Fitting a nanobody to the SH2 domain of FRK

This site on the SH2 domain of the human tyrosine kinase FRK poses a problem of mixed chemistry. Three consecutive arginines share a loop with hydrophobic side chains and exposed backbone, while acidic residues lie nearby. A binder has to accommodate both charges and satisfy the polar groups it buries.

Target sequence: WFFGAIGRSDAEKQLLYSENKTGSFLIRESESQKGEFSLSVLDGAVVKHYRIKRLDEGGFFLTRRRIFSTLNEFVSHYTKTSDGLCVKLGKPC

Starting nanobody: QVQLQESGGGLVQAGGSLRLSCAASGSISGDNIGGWYRQAPGKQRELLASINTDGPTSYADSVKDRFTISRDNAKNTVYLQINSLKPEDTAVYYCNSVQFDRYDNPTEYWGQGTQVTVSS

Predicted starting complex, target first:
């Protein structure tokens, strides 16, 4: 699911490819915030983008409700529950 | 300003358990994240577990089966129960509190650390 330094537009193109379904997602490097990541999620015909924030000593979070030690743990959680996302994460793009 | 004080560390035999405590004082917001980290000599500090004031928790995969985070909001105290300890769990354990502004920007406060040493 990690697409590296692709931009928002390229992420949308990848996710809107015909084999993907609602919940398909990728994680990419942020265009505007060096060292941060973005989550891009297909929700019907629309791709939604979320900023993945960081703590100084590690830790990744979407909202103040939960902080994850790794991106793998972040993905695992949001695959099980939407917990504020538009949809649960499905199959990676 | 938030002040954090850890306690409950010490020397324990492999297979044993400890309960670490992190008492917070000062200007604590009602919506914060309590966390426990550890740092072994020469290693980077690693996040082990976190807990929101509302109860949601997260665990690092390396410890999720053995460690349990909890909190008592009336005492402003966050606990880490550490079970089935192994020599590789030997480290300084730090508690942290993440306070958020209205835009979800984090500010982190740290305790001084408590040593946990696991003998074989």
């Amino acid at each position: 699911w990690f697409f590296g330094a692709i931009g928002r537009s390229d992420a949308e193109k990848q996710l809107l490819y015909s084999e993907n379904k609602t919940g398909s997602f990728l994680i990419r490097e942020s265009e505007s915030q060096k060292g941060e990541f973005s989550l891009s999620v297909l929700d019907g015909a629309v791709v939604k983008h979320y900023r993945i924030k960081r703590l100084d000593e590690g830790g990744f979070f979407l909202t103040r409700r939960r902080i994850f030690s790794t991106l793998n743990e972040f993905v695992s959680h949001y695959t099980k529950t939407s917990d504020g996302l538009c949809v649960k994460l499905g199959k990676p793009c | 300003q938030v002040q954090l004080q850890e306690s409950g560390g010490g020397l324990v035999q492999a297979g044993g358990s400890l309960r670490l405590s992190c008492a917070a004082s000062g200007s604590i917001s009602g919506d914060n994240i309590g966390g426990w980290y550890r740092q072994a000599p020469g290693k980077q500090r690693e996040l082990l577990a976190s807990i929101n004031t509302d109860g949601p928790t997260s665990y690092a995969d390396s410890v999720k089966d053995r460690f349990t985070i909890s909190r008592d909001n009336a005492k402003n105290t966050v606990y880490l129960q550490i079970n089935s300890l192994k020599p590789e769990d030997t480290a300084v354990y730090y508690c942290n509190s993440v306070q958020f502004d209205r835009y979800d920007n984090p500010t982190e406060y740290w305790g001084q650390g408590t040593q946990v040493t696991v003998s074989s």

All structures and binding effects here are predicted by computation, and none is measured. Numbering runs sequentially along each chain, not by an antibody scheme. Residues belong to the nanobody unless marked as the target's. Each trial modifies the baseline, the best design so far, which is initially the starting nanobody.

1. Do P56->T, V98->I, R102->Y and P106->I raise, lower or preserve binding? Result: they lower predicted binding sharply. In the baseline, P56 of CDR2 rests on target R66. In CDR3, V98 and P106 cover target L55, P106 also meets target F61, and R102 grazes target R64. The variant has no reliable pose, and no single replacement can be blamed.

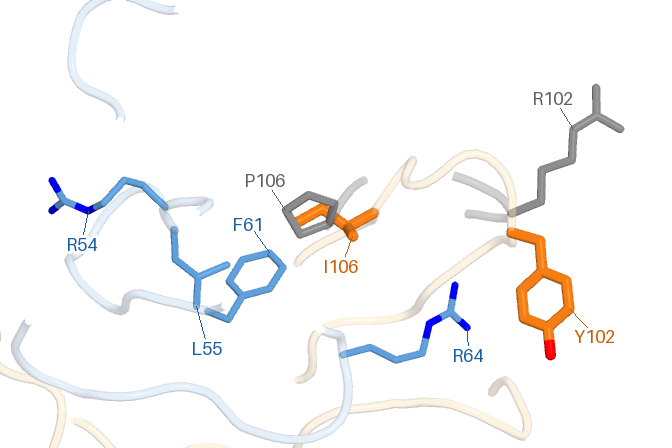
R102->Y and P106->I overlaid on the baseline pose near target L55, F61 and R64, with old side chains gray, new ones orange and target residues blue. In every panel, a dashed line is a polar contact in that particular model; the text goes by what most predictions agree on, which may be fewer bonds.

2. Do I33->L and D101->Q strengthen binding? Result: no, predicted binding gets much weaker. I33 of CDR1 lies against target R64 and I67, while D101 of CDR3 hydrogen-bonds to that arginine through its backbone. Leucine branches differently and glutamine removes a negative charge, but without a dependable pose the cause stays open.

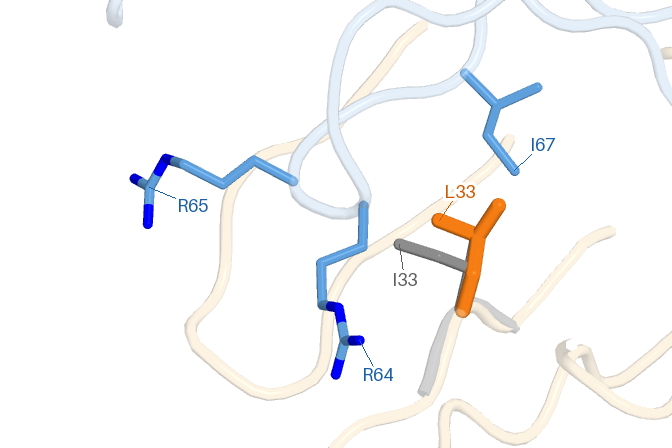
I33->L overlaid on the baseline pose beside target R64, R65 and I67.

3. If we swap in S58->T and E108->A, does the nanobody hold on differently? Result: yes, it is predicted to hold better, and this becomes the baseline. In CDR2, T58 keeps serine's hydrogen bond to the target I67 backbone and its contact with target F68, adding packing on target R66 and I67. In CDR3, A108 gives up glutamate's contacts with target L55 and D56, but also removes a negative charge beside that aspartate. Either better packing or less repulsion could explain the gain.

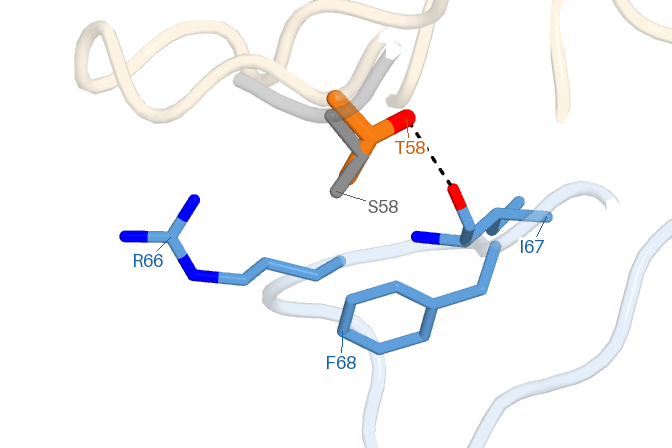
S58->T beside target R66, I67 and F68.

4. Should N96->H go into affinity maturation? Result: no, it is predicted to undermine binding badly. N96, at the base of CDR3, has no lasting target contact, so lost contacts cannot explain why the variant finds no convincing pose. The bulkier ring may disturb the loop's support.

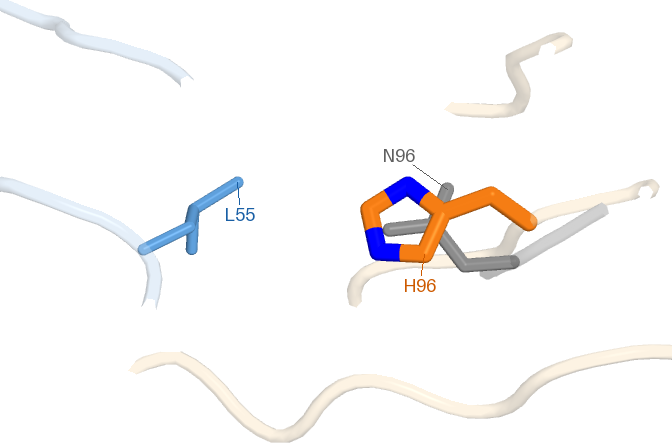
N96->H near target L55.

5. Do I33->T, P56->L, T58->S and Y59->I make a better or a worse binder? Result: a better one in the prediction, and all four enter the baseline. T33 still touches target I67 and trades other packing for a hydrogen bond to the target R64 backbone, plausibly a good use of a hydroxyl beside an exposed loop. L56 keeps only target R65 of proline's two partners, S58 retains its hydrogen bond but sheds packing, and I59, like tyrosine, just brushes target E73. The gain belongs to the set.

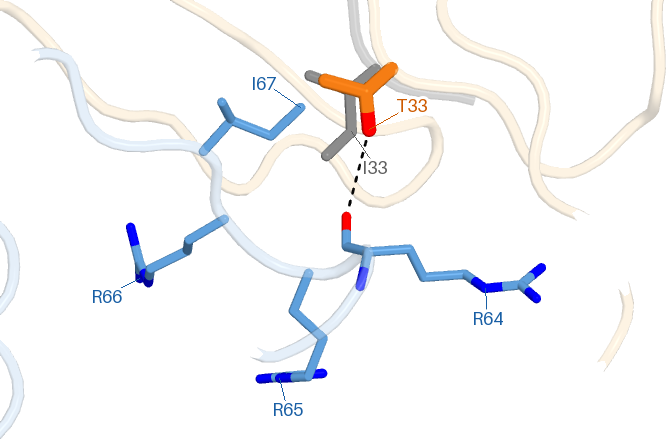
I33->T beside target R64, R65, R66 and I67.

6. Does N52->T raise, lower or preserve binding? Result: it lowers predicted binding. N52 in CDR2 hydrogen-bonds to the target R65 backbone, whereas threonine only leans on that residue. T33 and S50 also lose their bonds to the target backbone, suggesting that asparagine's longer amide helps align a network.

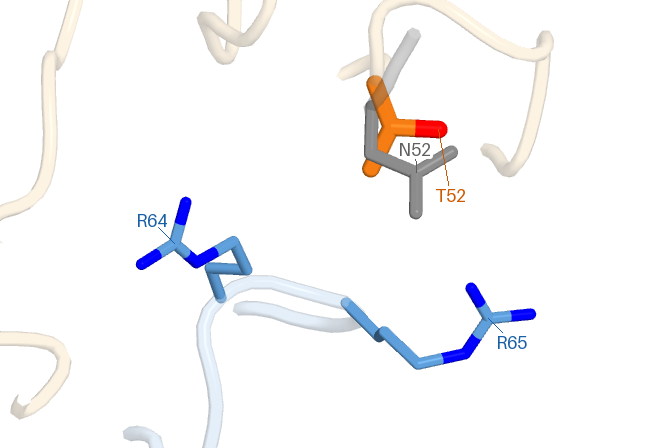
N52->T beside target R64 and R65.

7. Do T33->V, S50->A, S58->G and I59->V strengthen binding? Result: no, modelled binding gets far weaker. The first three each remove a hydroxyl, and their hydrogen bonds to the backbone of target R64 and I67 vanish. A50 still touches target I67, but V59 drifts from target E73 and framework L47 loses packing. The missing bonds are a likely cause, though none is tested alone.

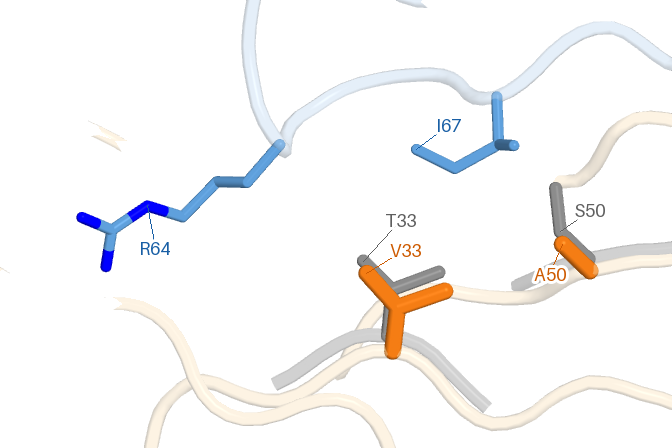
T33->V and S50->A beside target R64 and I67.

8. With D31->E and P106->T, does the hold on the target change? Result: yes, the predicted hold is far poorer. E31 in CDR1 preserves the salt bridge with target R64, while T106 keeps target L55 but loses F61. T33 also loses its hydrogen bond, although N96 gains one to target E57. Proline's rigid, nonpolar ring may suit this patch better, but the longer acid could also be responsible.

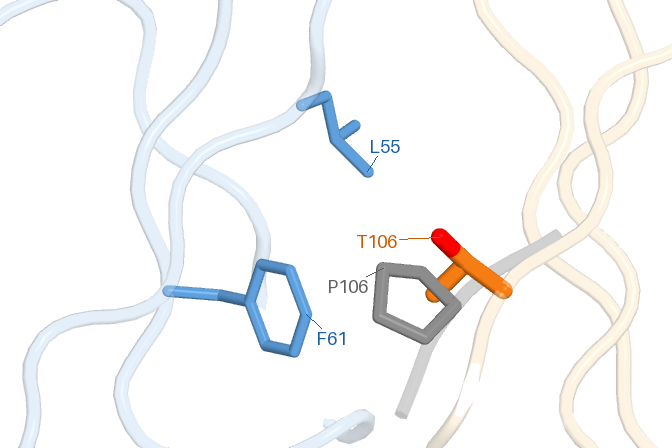
P106->T beside target L55 and F61.

9. Does S50->Y belong in affinity maturation? Result: no, it is expected to damage binding severely. S50 in CDR2 hydrogen-bonds to the target I67 backbone, and the tyrosine variant yields no trustworthy pose. A large ring probably cannot fit where serine approaches so closely.

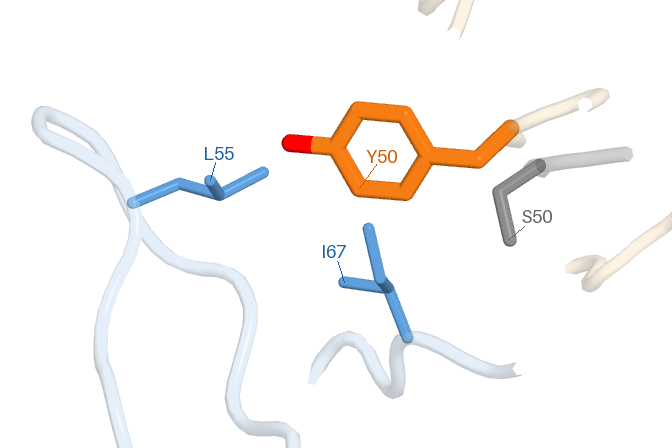
S50->Y near target L55 and I67.

10. Is the binder better or worse with L56->T, T57->D, S58->Y and D104->E? Result: much worse, by prediction. The first three alter the CDR2 stretch that runs along target R65, R66 and I67, and the last lengthens a CDR3 acid paired with target R64. Crowding at position 58 is plausible, but no credible pose emerges to confirm it.

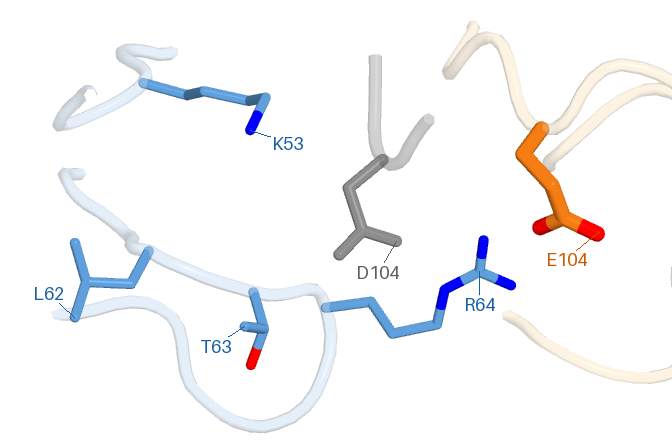
D104->E overlaid on the baseline pose near target K53, L62, T63 and R64.

11. Does L56->P raise, lower or preserve binding? Result: it raises predicted binding and joins the baseline. The restored proline touches both target R65 and R66, where leucine reaches only R65. D54 gains a salt bridge with target R65, and N52 shifts its hydrogen bond to the target R64 backbone. Proline's rigidity may shape CDR2 for these contacts, which implies that trial 5 gained despite its leucine.

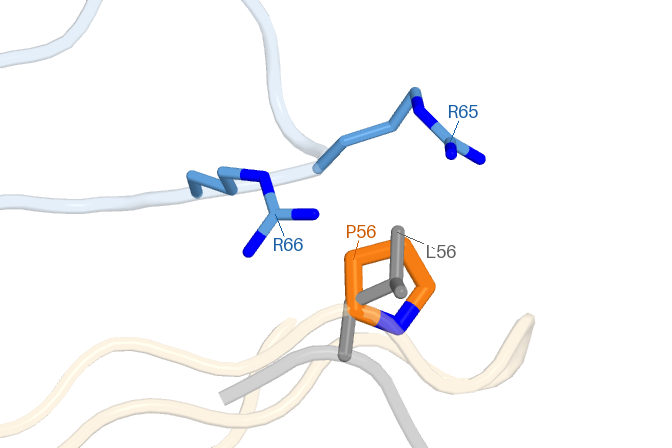
L56->P beside target R65 and R66.

12. Does D31->T strengthen binding? Result: no, computed binding falls steeply. Threonine touches target R64 but cannot replace aspartate's salt bridge, and the bridge between D54 and target R65 goes too. New contacts from Y37 and Y103 do not compensate, so the charge at position 31 appears important.

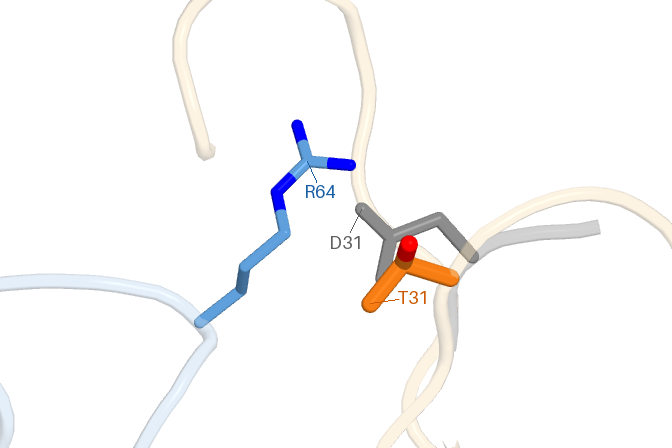
D31->T beside target R64.

13. If we swap in S50->H, N52->H, D54->L and S58->G, does the hold change? Result: yes, it is predicted to weaken greatly. These CDR2 residues supply three hydrogen bonds to the target backbone and the salt bridge to target R65. Adding two rings while removing a charge and a hydroxyl leaves no reliable pose, and the effects cannot be separated.

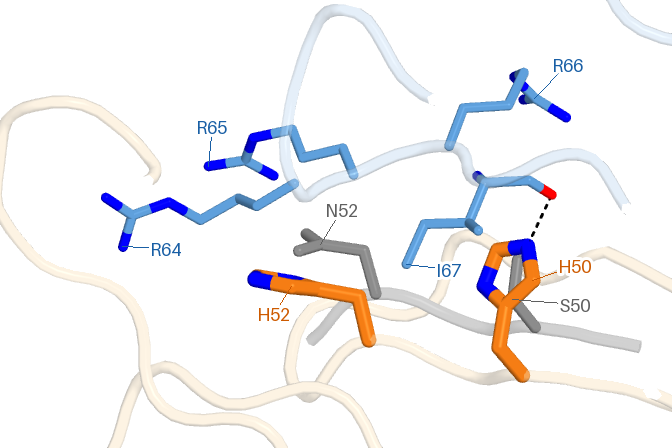
S50->H and N52->H near target R64, R65, R66 and I67.

14. Should I59->V and D104->N go into affinity maturation? Result: they are optional, as predicted binding is about the same, and the baseline stays. V59 skims target E73 much as isoleucine does. N104 exchanges the salt bridge with target R64 for hydrogen bonds to target K53, L62 and R64, which may offset the lost charge.

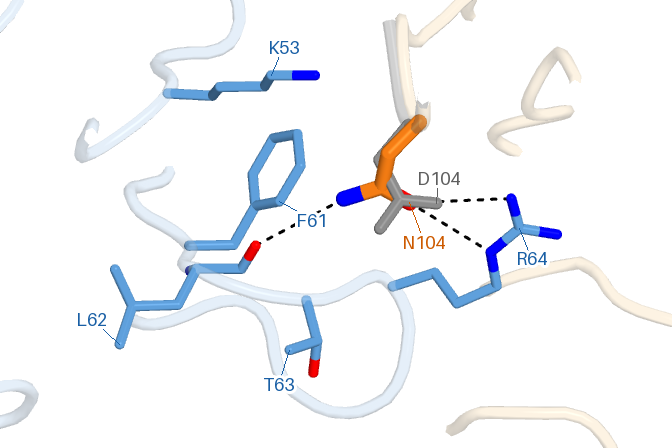
D104->N among target K53, F61, L62, T63 and R64.

15. Does S58->D make a better or a worse binder? Result: a far worse one in the model. Aspartate still touches target F68 but loses the hydrogen bond to the target I67 backbone and sits close to target E73. Replacing a hydrogen-bond donor with a repelled charge probably explains the drop.

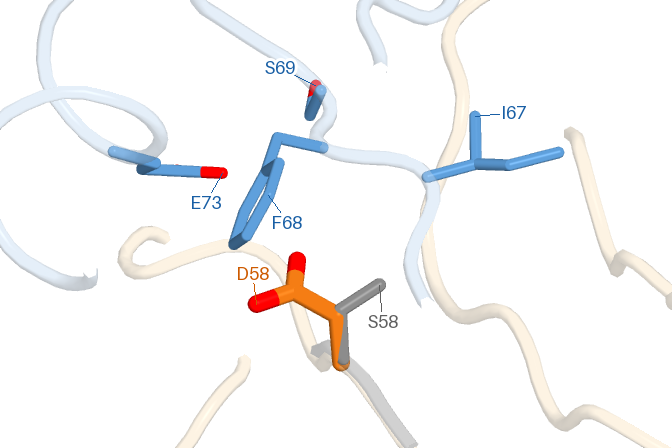
S58->D near target I67, F68, S69 and E73.

16. Do S58->D, V98->T, F100->G and N105->D raise, lower or preserve binding? Result: they lower predicted binding heavily, with no dependable pose. In CDR3, V98 covers target L55, F100 lies against target F61 and R64, and N105 grazes target R51. Losing nonpolar surface may hurt, but S58->D is already damaging alone.

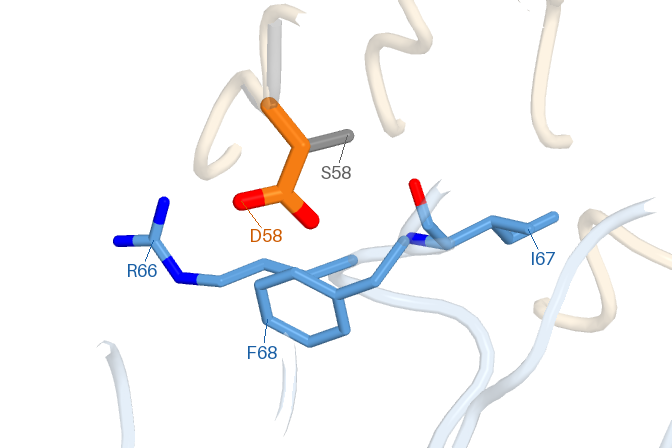
S58->D overlaid on the baseline pose beside target R66, I67 and F68.

17. Do S50->F, T57->D, D101->Q and D104->Q strengthen binding? Result: no, expected binding is much weaker. T57 bonds to target R66 through its backbone, and both aspartates engage target R64. No convincing pose remains. A ring in place of the S50 hydroxyl is a reasonable suspect, given trial 9.

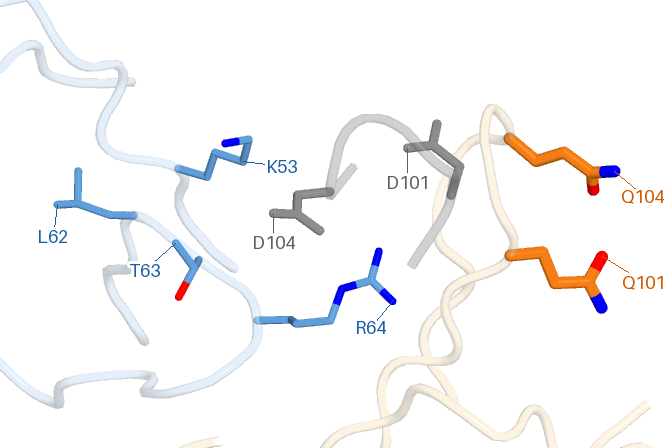
D104->Q and D101->Q overlaid on the baseline pose near target K53, L62, T63 and R64.

18. With I59->F and P106->L, does the nanobody hold on differently? Result: yes, it loses much of its predicted hold. I59 hardly reaches target E73, whereas P106 sits on target L55 and F61. Leucine is nonpolar too, so proline's shape may matter, but the pose is unresolved and F59 could contribute.

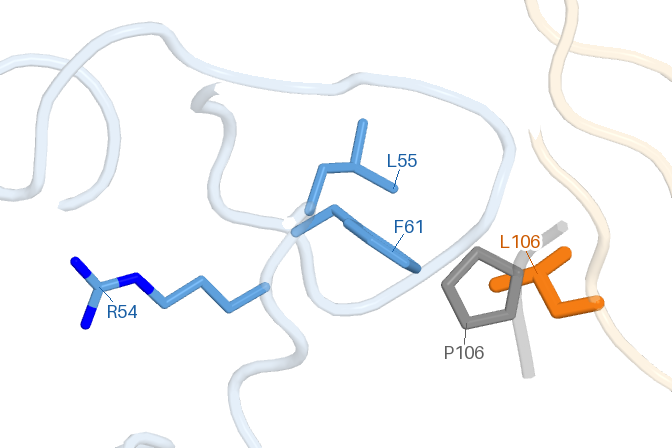
P106->L overlaid on the baseline pose near target R54, L55 and F61.

The best design comes from trial 11 and differs from the start by I33->T, Y59->I and E108->A. Its predicted binding is far better than the starting nanobody's, with moderate confidence in the modelled interface.

Final sequence: QVQLQESGGGLVQAGGSLRLSCAASGSISGDNTGGWYRQAPGKQRELLASINTDGPTSIADSVKDRFTISRDNAKNTVYLQINSLKPEDTAVYYCNSVQFDRYDNPTAYWGQGTQVTVSS

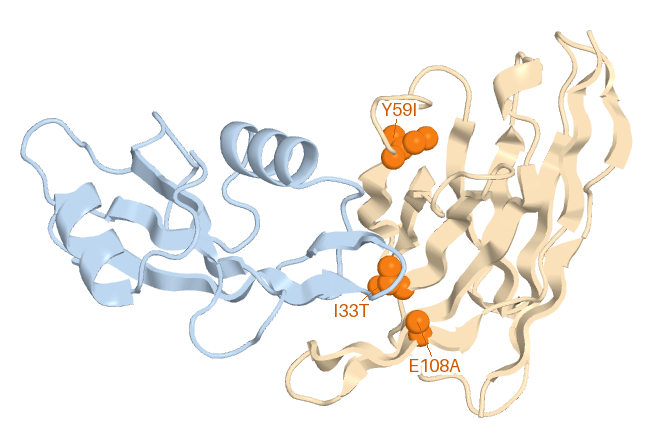
The final complex, with the target pale blue, the nanobody pale orange and side chains that differ from the start as orange spheres.

For this target, the predictions favor compact polar side chains that hydrogen-bond to the backbone of its arginine loop: T33, S50, N52 and serine or threonine at 58. They favor P56 against target R65 and R66, and an acid at 31 facing target R64. D54 pairs with target R65, while position 104 appears to accept either aspartate or asparagine.

Nonpolar V98, F100 and P106 cover target L55 and F61, with framework Y37, L47 and W110 extending the interface, though none is tested alone. Every variant lacking P106 fares poorly in the predictions, always alongside other replacements. The predictions also argue against rings at 50, histidine at 96, threonine at 31 or 52, and an acid at 58 near target E73. An acid at 108, beside target D56, may be worth avoiding too.